The CENP-V/GFA domain-containing protein, a bacterial target, poses a problem of fitting shapes together. Its site is largely a helical surface of leucines and isoleucines, which offer no side-chain hydrogen bonds to steer a partner, beside strands and loops that mix apolar and polar groups. A binder must cover the hydrocarbon without leaving polar groups buried and unpaired.

Target sequence: MAYSIQCQCGRVQGRVNHPKNINRVTCYCRDCQAFANFLGRSAEILDPQGGTEIVQMLPKHISFDQGAEYLACMRLTESGLLRWYTTCCNTPIGNTLPSHKMSFVGVVHNCLESSDITLDELCTSESAHVNTAGAKGDPKPKPAGQVKAIIRNLLMILKARIDGSYQQTPFFEVGSGLPITTPKILSSQEYEELMNTV

Starting nanobody (VHH): QLQLVETGGGLVKPGGSLRLSCVVSGFDVSKRLLAWVRQAPGKELEWVSSINAKNGSPQYEDSVKGRFTISTDNAKNTLYLQMSSLKPEDTAVYYCARVGVTEPPSSYWGQGTQVTVSS

Co-folded model of the target and the binder:
Amino acid sequence: MAYSIQCQCGRVQGRVNHPKNINRVTCYCRDCQAFANFLGRSAEILDPQGGTEIVQMLPKHISFDQGAEYLACMRLTESGLLRWYTTCCNTPIGNTLPSHKMSFVGVVHNCLESSDITLDELCTSESAHVNTAGAKGDPKPKPAGQVKAIIRNLLMILKARIDGSYQQTPFFEVGSGLPITTPKILSSQEYEELMNTV
Amino acid sequence: QLQLVETGGGLVKPGGSLRLSCVVSGFDVSKRLLAWVRQAPGKELEWVSSINAKNGSPQYEDSVKGRFTISTDNAKNTLYLQMSSLKPEDTAVYYCARVGVTEPPSSYWGQGTQVTVSS
């Protein structure tokens, strides 16, 4: 049982293989909104209140079958997440923590397709609402489901560190631990200009 | 740089006691949600206990409630787990962790300390 990863234009294709301990979250943070604007696809990525739907999992469950040469990543700041997307059509893929030893990817829902099972079935139908102070408009979404997701993330990432499975990833090179592509890191001016659009 | 270092593990007989310590650098224990997690041989990791050091409110997994006590010493920047009435099923590697936010996850943990409860 697997899900497909596809970019908008079809050049990048991959799979999500038997993911376990996944969380479905809607993140309203301004950085996620900025990333959607960076891609020029905010209308497709963000909900009306500026939320991004993200499925959190271990990178070991992700493989790219074709078009990996179109994968790129960026960081909003020197200390920010690696934010992965496709250069062929600016489809968001996901966000990884900067260290490959912290095995985590928040997959952006836009690139996920399933022929066999819905995301609600995979994620047990509960979605956390996080960083809700960053939502657009009022009233803000109510925070929900965060404690269970936090504990699952801690256990998932720690297990991957202990058993060495953090090394199974399509996002980082074996040995060096560096991202498979050099991240574009925004200058302070670029960051400020982008955040003004948020 | 963020570091968490667990100590205090060892071999103890059933019914005995141990106190685990986790010395923290790189952040203030008084301002974070902290936890102990464990992994028994051949088993999944499980949450044991957590404490919000700001208000001192502890929570415990049902199987350890009444036997384990989580606490902090803010002056020493240290998290503790006092374990009493230990049972063979408590045998595990114990990790202390800073529990982060959900997205992006910001949790960190130490290298762990072995606790073995055996006759």

The nanobody meets the helical surface with its framework and part of its third binding loop, CDR3, which also reaches the neighbouring strands and loops. Numbering runs sequentially along each chain and follows no antibody convention. All structures and binding outcomes here are computed, and none is measured.

## Candidate 1: P104W

The binder substitution P104W is predicted to be harmful. In CDR3, proline rests against target L81, whereas the tryptophan variant cannot be placed reliably. The indole may be too large for this spot.

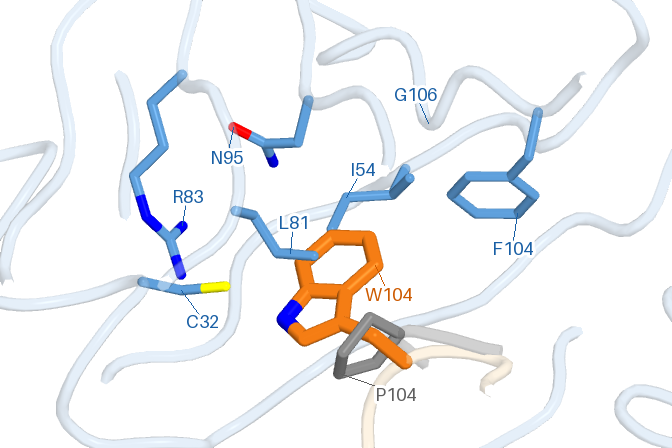
P104W is shown near target L81, R83 and F104, with the old side chain gray, the new one orange and target residues blue. These views use one predicted model apiece and draw its polar contacts as dashes; the text goes by what most predictions agree on, which may be fewer bonds.

## Candidate 2: S107A

With S107A, the modelled interface deteriorates relative to the start. This CDR3 serine lies against target L154, and the contacts of alanine are uncertain. Only a hydroxyl is removed, which suggests that it matters, although it shows no hydrogen bond to the target.

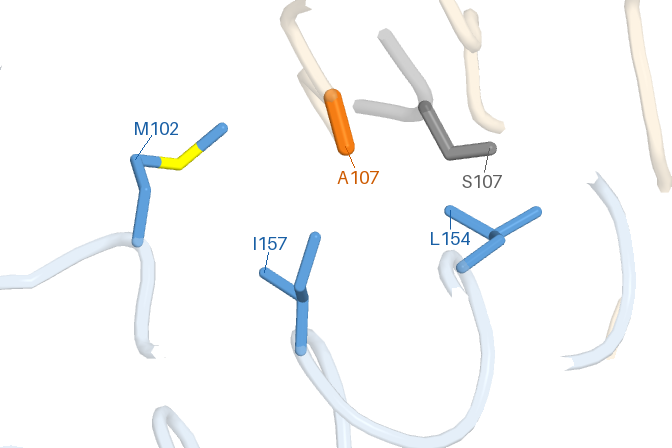
S107A appears beside target M102, L154 and I157.

## Candidate 3: P105Y

P105Y gives a far poorer predicted binder. The CDR3 proline nestles among target F104, N153 and I157, and with tyrosine no dependable arrangement emerges. Proline combines a compact apolar surface with a restrained backbone, and tyrosine plausibly sacrifices both.

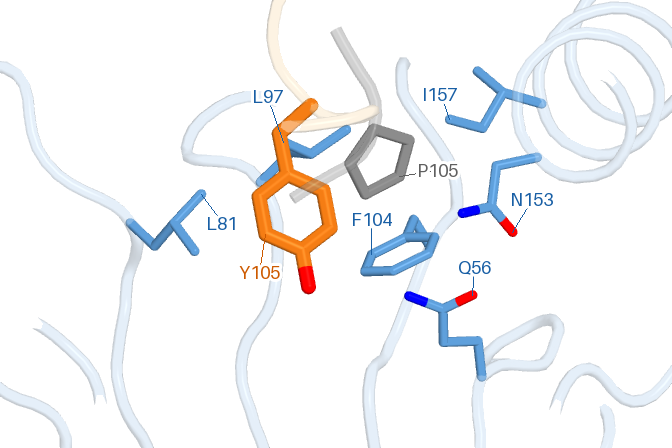
P105Y is drawn among target L97, F104, N153 and I157.

## Candidate 4: G100L

G100L, also in CDR3, is predicted to be harmful. Glycine only grazes target I150, and where leucine would lie is unresolved. Glycine permits backbone angles that other residues resist, so the cost may lie in loop shape.

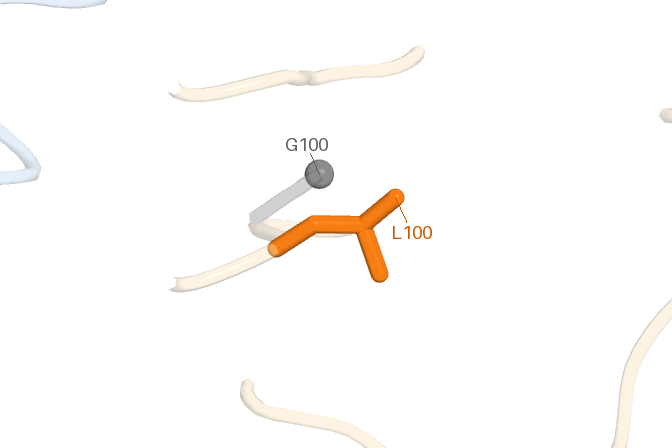
G100L is shown with no target residue close enough to draw.

## Candidate 5: P105L

The modelled interface deteriorates sharply with P105L. No trustworthy contacts replace those of proline with target F104, N153 and I157. Since leucine is also apolar, hydrophobicity alone seems insufficient here.

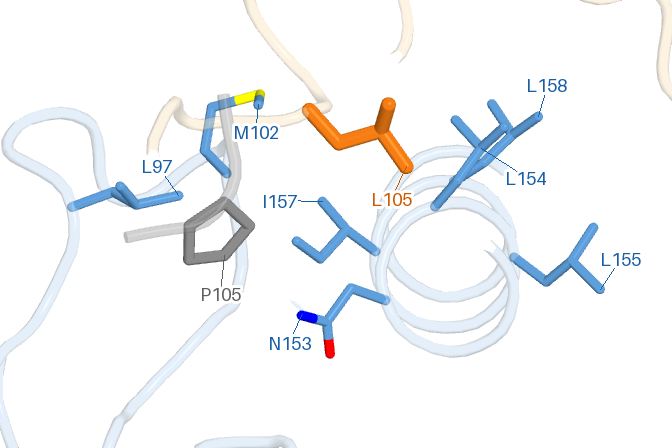
P105L is laid onto the earlier design's pose near target L97, N153 and I157.

## Candidate 6: G100R

G100R makes a much poorer predicted binder than the start. Glycine's glancing contact with target I150 gives way to an uncertain placement. Like leucine, arginine may distort the loop, and its charge could add a penalty near an apolar surface.

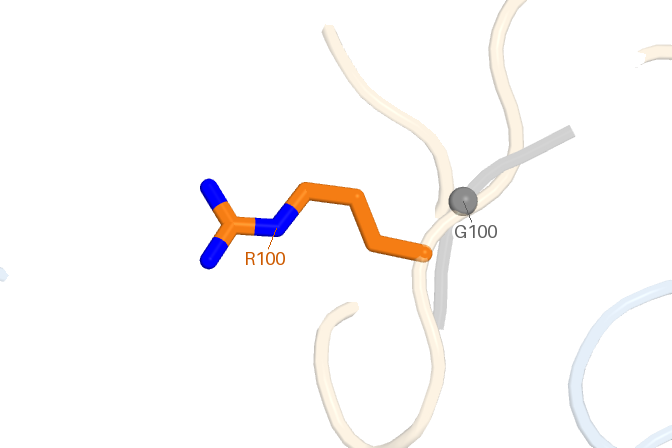
G100R appears without target residues, none being near enough.

## Candidate 7: V99F

V99F is predicted to be very harmful. Valine in CDR3 meets target I150, pairing small branched hydrocarbons, while the phenylalanine variant has no well-defined fit. A rigid aromatic ring probably needs more room than the helix leaves.

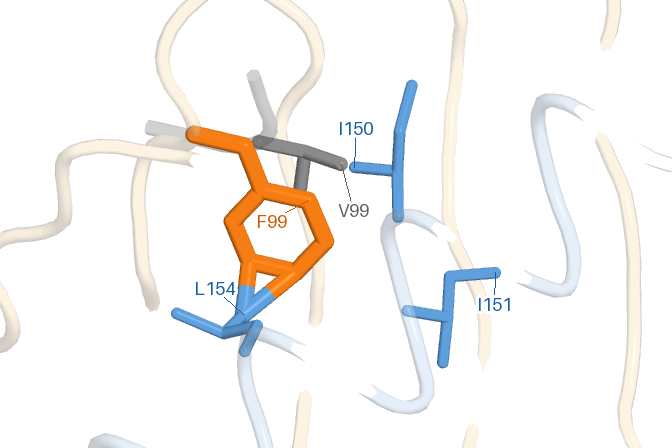
V99F is shown with target I150, I151 and L154.

## Candidate 8: S107I

Under S107I, the modelled interface deteriorates greatly. Serine's neighbour, target L154, might seem a natural partner for isoleucine, but no reliable complex results. Taken with alanine, this suggests a preference for a small polar residue, with bulk compounding the loss of the hydroxyl.

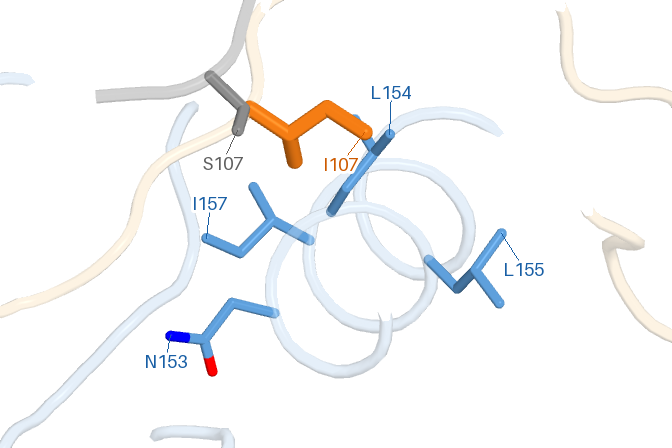
S107I is overlaid on the earlier design's pose beside target N153, L154 and I157.

## Candidate 9: T102E

T102E yields a poorer predicted binder. This CDR3 threonine touches target V130 and A149 and hydrogen-bonds to the backbone of Q146, while its own backbone bonds to target Q56 and N153. Glutamate's contacts cannot be assigned, but a longer, charged side chain that donates no hydrogen bond probably suits this niche badly.

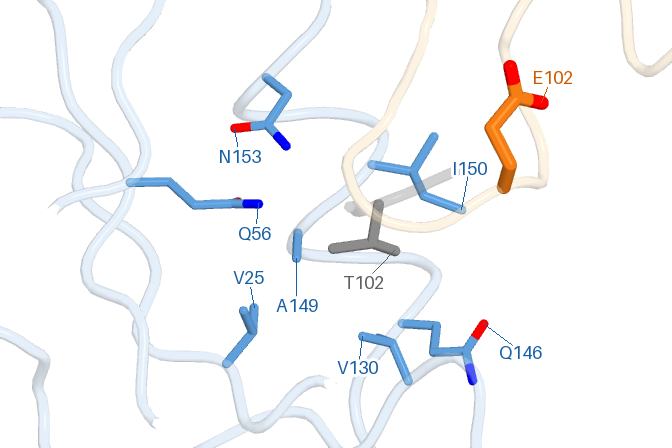
T102E is laid onto the earlier design's pose among target Q56, V130, Q146 and N153.

## Candidate 10: V101F

V101F is predicted to be harmless, though no better. Either side chain merely brushes target I150, and elsewhere binder E103 loses contact with target V25. This CDR3 position appears to have room for a ring but little use for one. The start remains the running best.

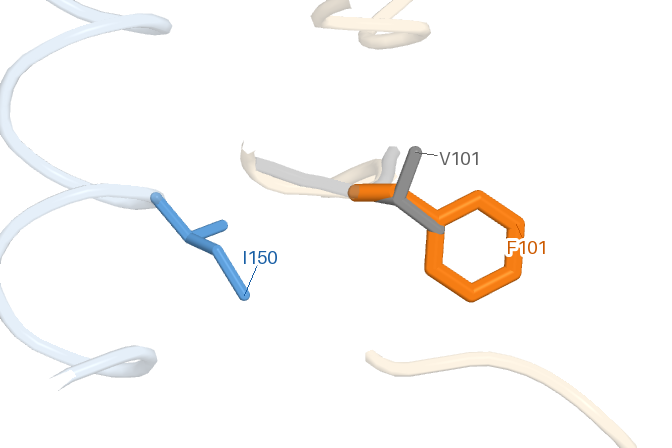
V101F is drawn next to target I150.

## Candidate 11: P105K

P105K is a far poorer predicted binder. Proline's fit against target F104, N153 and I157 has no credible counterpart with lysine, which likely loosens the loop while bringing charge to a mostly apolar patch.

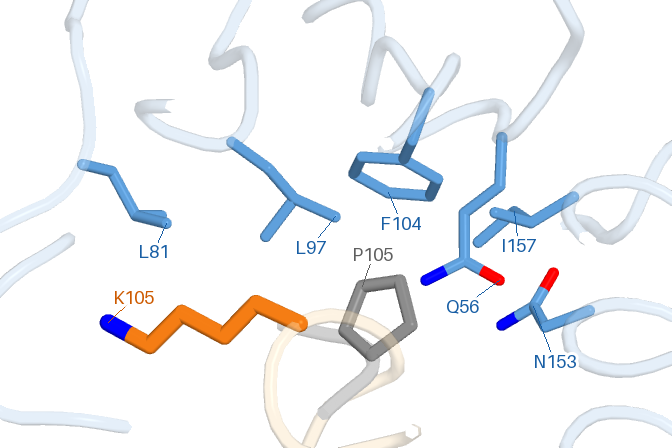
P105K is superimposed on the earlier design's pose near target F104, N153 and I157.

## Candidate 12: L33R

The modelled interface improves with L33R, in CDR1. Neither leucine nor arginine holds a persistent contact with the target, so the contacts do not explain the gain. This candidate becomes the running best, and R33 is carried forward.

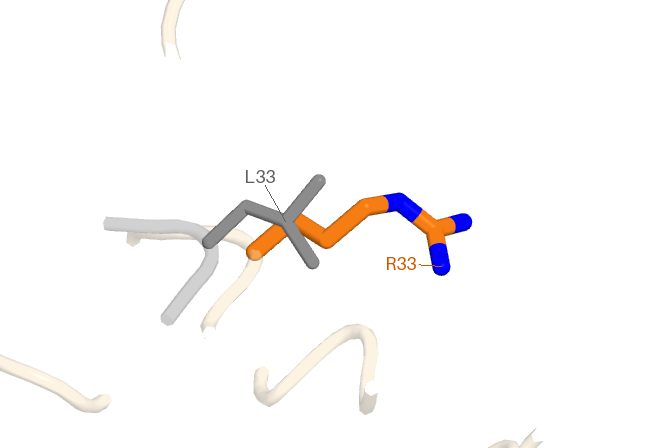
L33R is shown with no target residue within drawing range.

## Candidate 13: P105E

Added to L33R, P105E is predicted to be severely harmful. Proline sits against target F104, N153 and I157, but the glutamate variant finds no settled position. Reversing the charge tried with lysine is no remedy, which points to the missing ring as the shared cause.

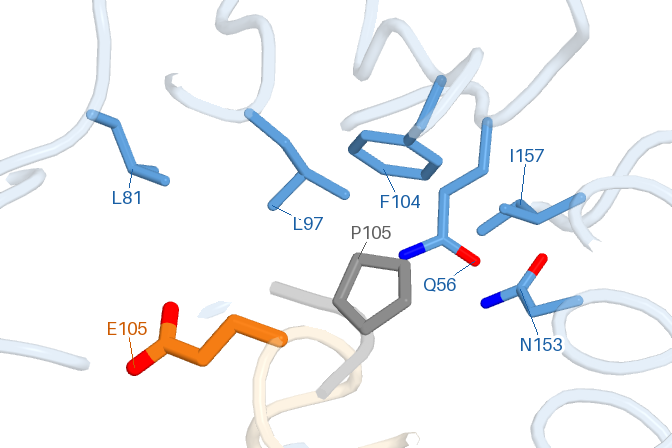
P105E is laid onto the earlier design's pose near target L81, F104, N153 and I157.

## Candidate 14: P104S

P104S, made on the L33R design, is predicted to be helpful. Serine keeps proline's contact with target L81, while binder V99 gains target L154 and binder T102 gains target V25. Binder E103 leaves target I54 and Q56, and now hydrogen-bonds to target N131 through its side chain instead of its backbone. A small, less constrained residue may let the loop resettle in a way bulky tryptophan cannot. The running best is now L33R+P104S.

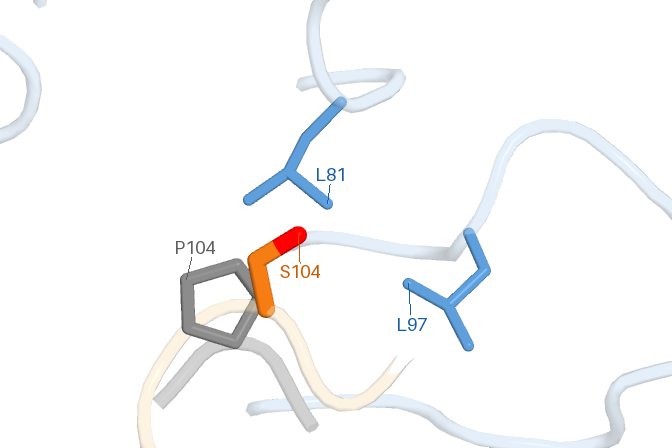
P104S appears beside target L81 and L97.

## Candidate 15: P105E

On the L33R+P104S background, P105E makes the modelled interface deteriorate drastically. Proline here contacts target L97 as well as F104, N153 and I157, whereas glutamate leaves the complex undetermined. The neighbouring serine apparently does not ease the need for this proline.

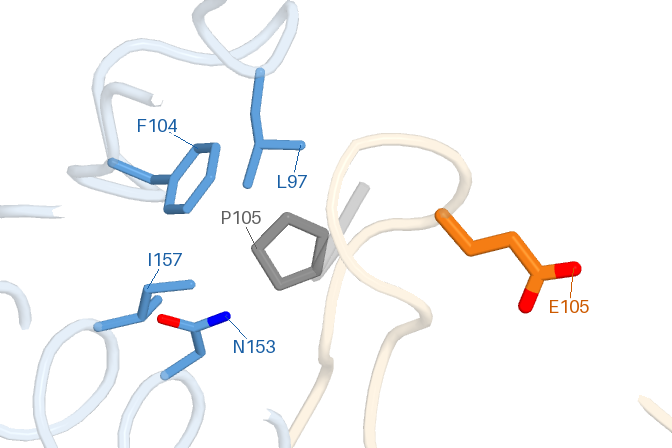
P105E is overlaid on the earlier design's pose with target L97, F104, N153 and I157.

## Candidate 16: T102S

T102S is a poorer predicted binder than the running best. Serine retains the contact with target V130 and the backbone hydrogen bond to Q56, but loses V25 and the bonds to Q146 and N153. Binder E103 also parts from target C27, and new contacts of binder R33 and V99 with target V147 and I151 do not compensate. Threonine's methyl may both fill space and orient the hydroxyl.

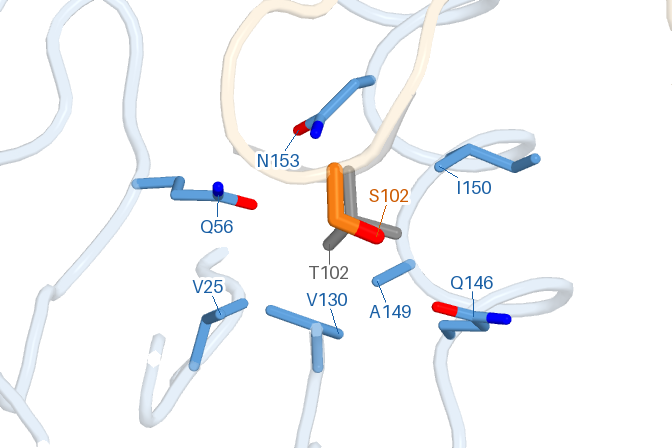
T102S is shown among target V25, Q56, V130, Q146 and N153.

## Candidate 17: V101T

With V101T, the modelled interface improves over L33R+P104S. Threonine, like valine, only skims target I150. Elsewhere, binder R33, L45 and V99 gain contacts with target V147, L155 and I151 respectively, while binder L45 loses target I162 and binder T102 loses target V25 and its bond to Q56. A hydroxyl may suit this lightly buried position better than valine or phenylalanine does, though the local contacts do not establish why. The substitution joins the running best.

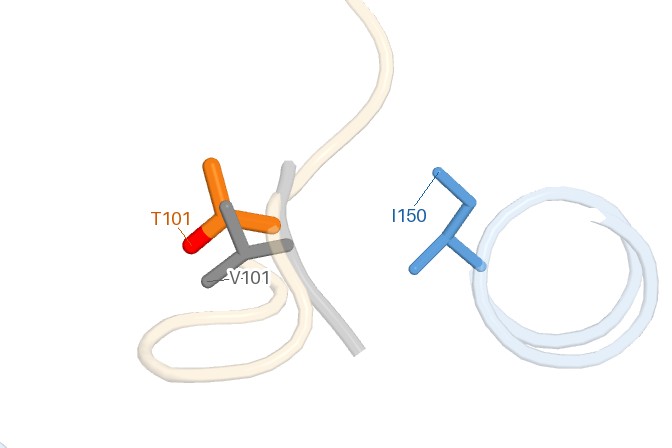
V101T is drawn next to target I150.

## What the site favors

The best design overall is L33R+V101T+P104S, a far better predicted binder than the start.

Final sequence: QLQLVETGGGLVKPGGSLRLSCVVSGFDVSKRRLAWVRQAPGKELEWVSSINAKNGSPQYEDSVKGRFTISTDNAKNTLYLQMSSLKPEDTAVYYCARVGTTESPSSYWGQGTQVTVSS

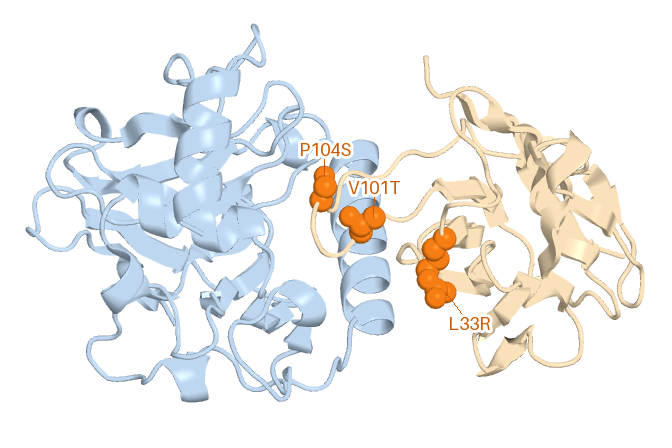
The final complex shows the target in pale blue and the binder in pale orange, with the side chains of L33R+V101T+P104S as orange spheres.

The predictions favor a binder that covers the target's helical surface with apolar side chains. In the final model, framework V37, L45 and W47 gather around target L155, Y95 meets target I162, and W109 lies against target I157, L158 and R161. In CDR3, A97 meets target L154, E103 meets target C29 and N131, and Y108 meets target M102. None of these binder positions is varied, so their roles are inferred from contacts alone.

Among the varied positions, the predictions favor compact residues: valine at 99 against target I150 and I151, threonine at 102 against target V130 and Q146 with a hydrogen bond to N131, and proline at 105 against target L97, F104 and N153. They also favor glycine at 100, small hydroxyl-bearing residues at 101, 104 and 107, and arginine at 33 beside target V147. They disfavor large side chains at 99, 100, 104 and 107, trimming T102 or S107, glutamate at 102, and every tested replacement of P105, whether aromatic, aliphatic or charged.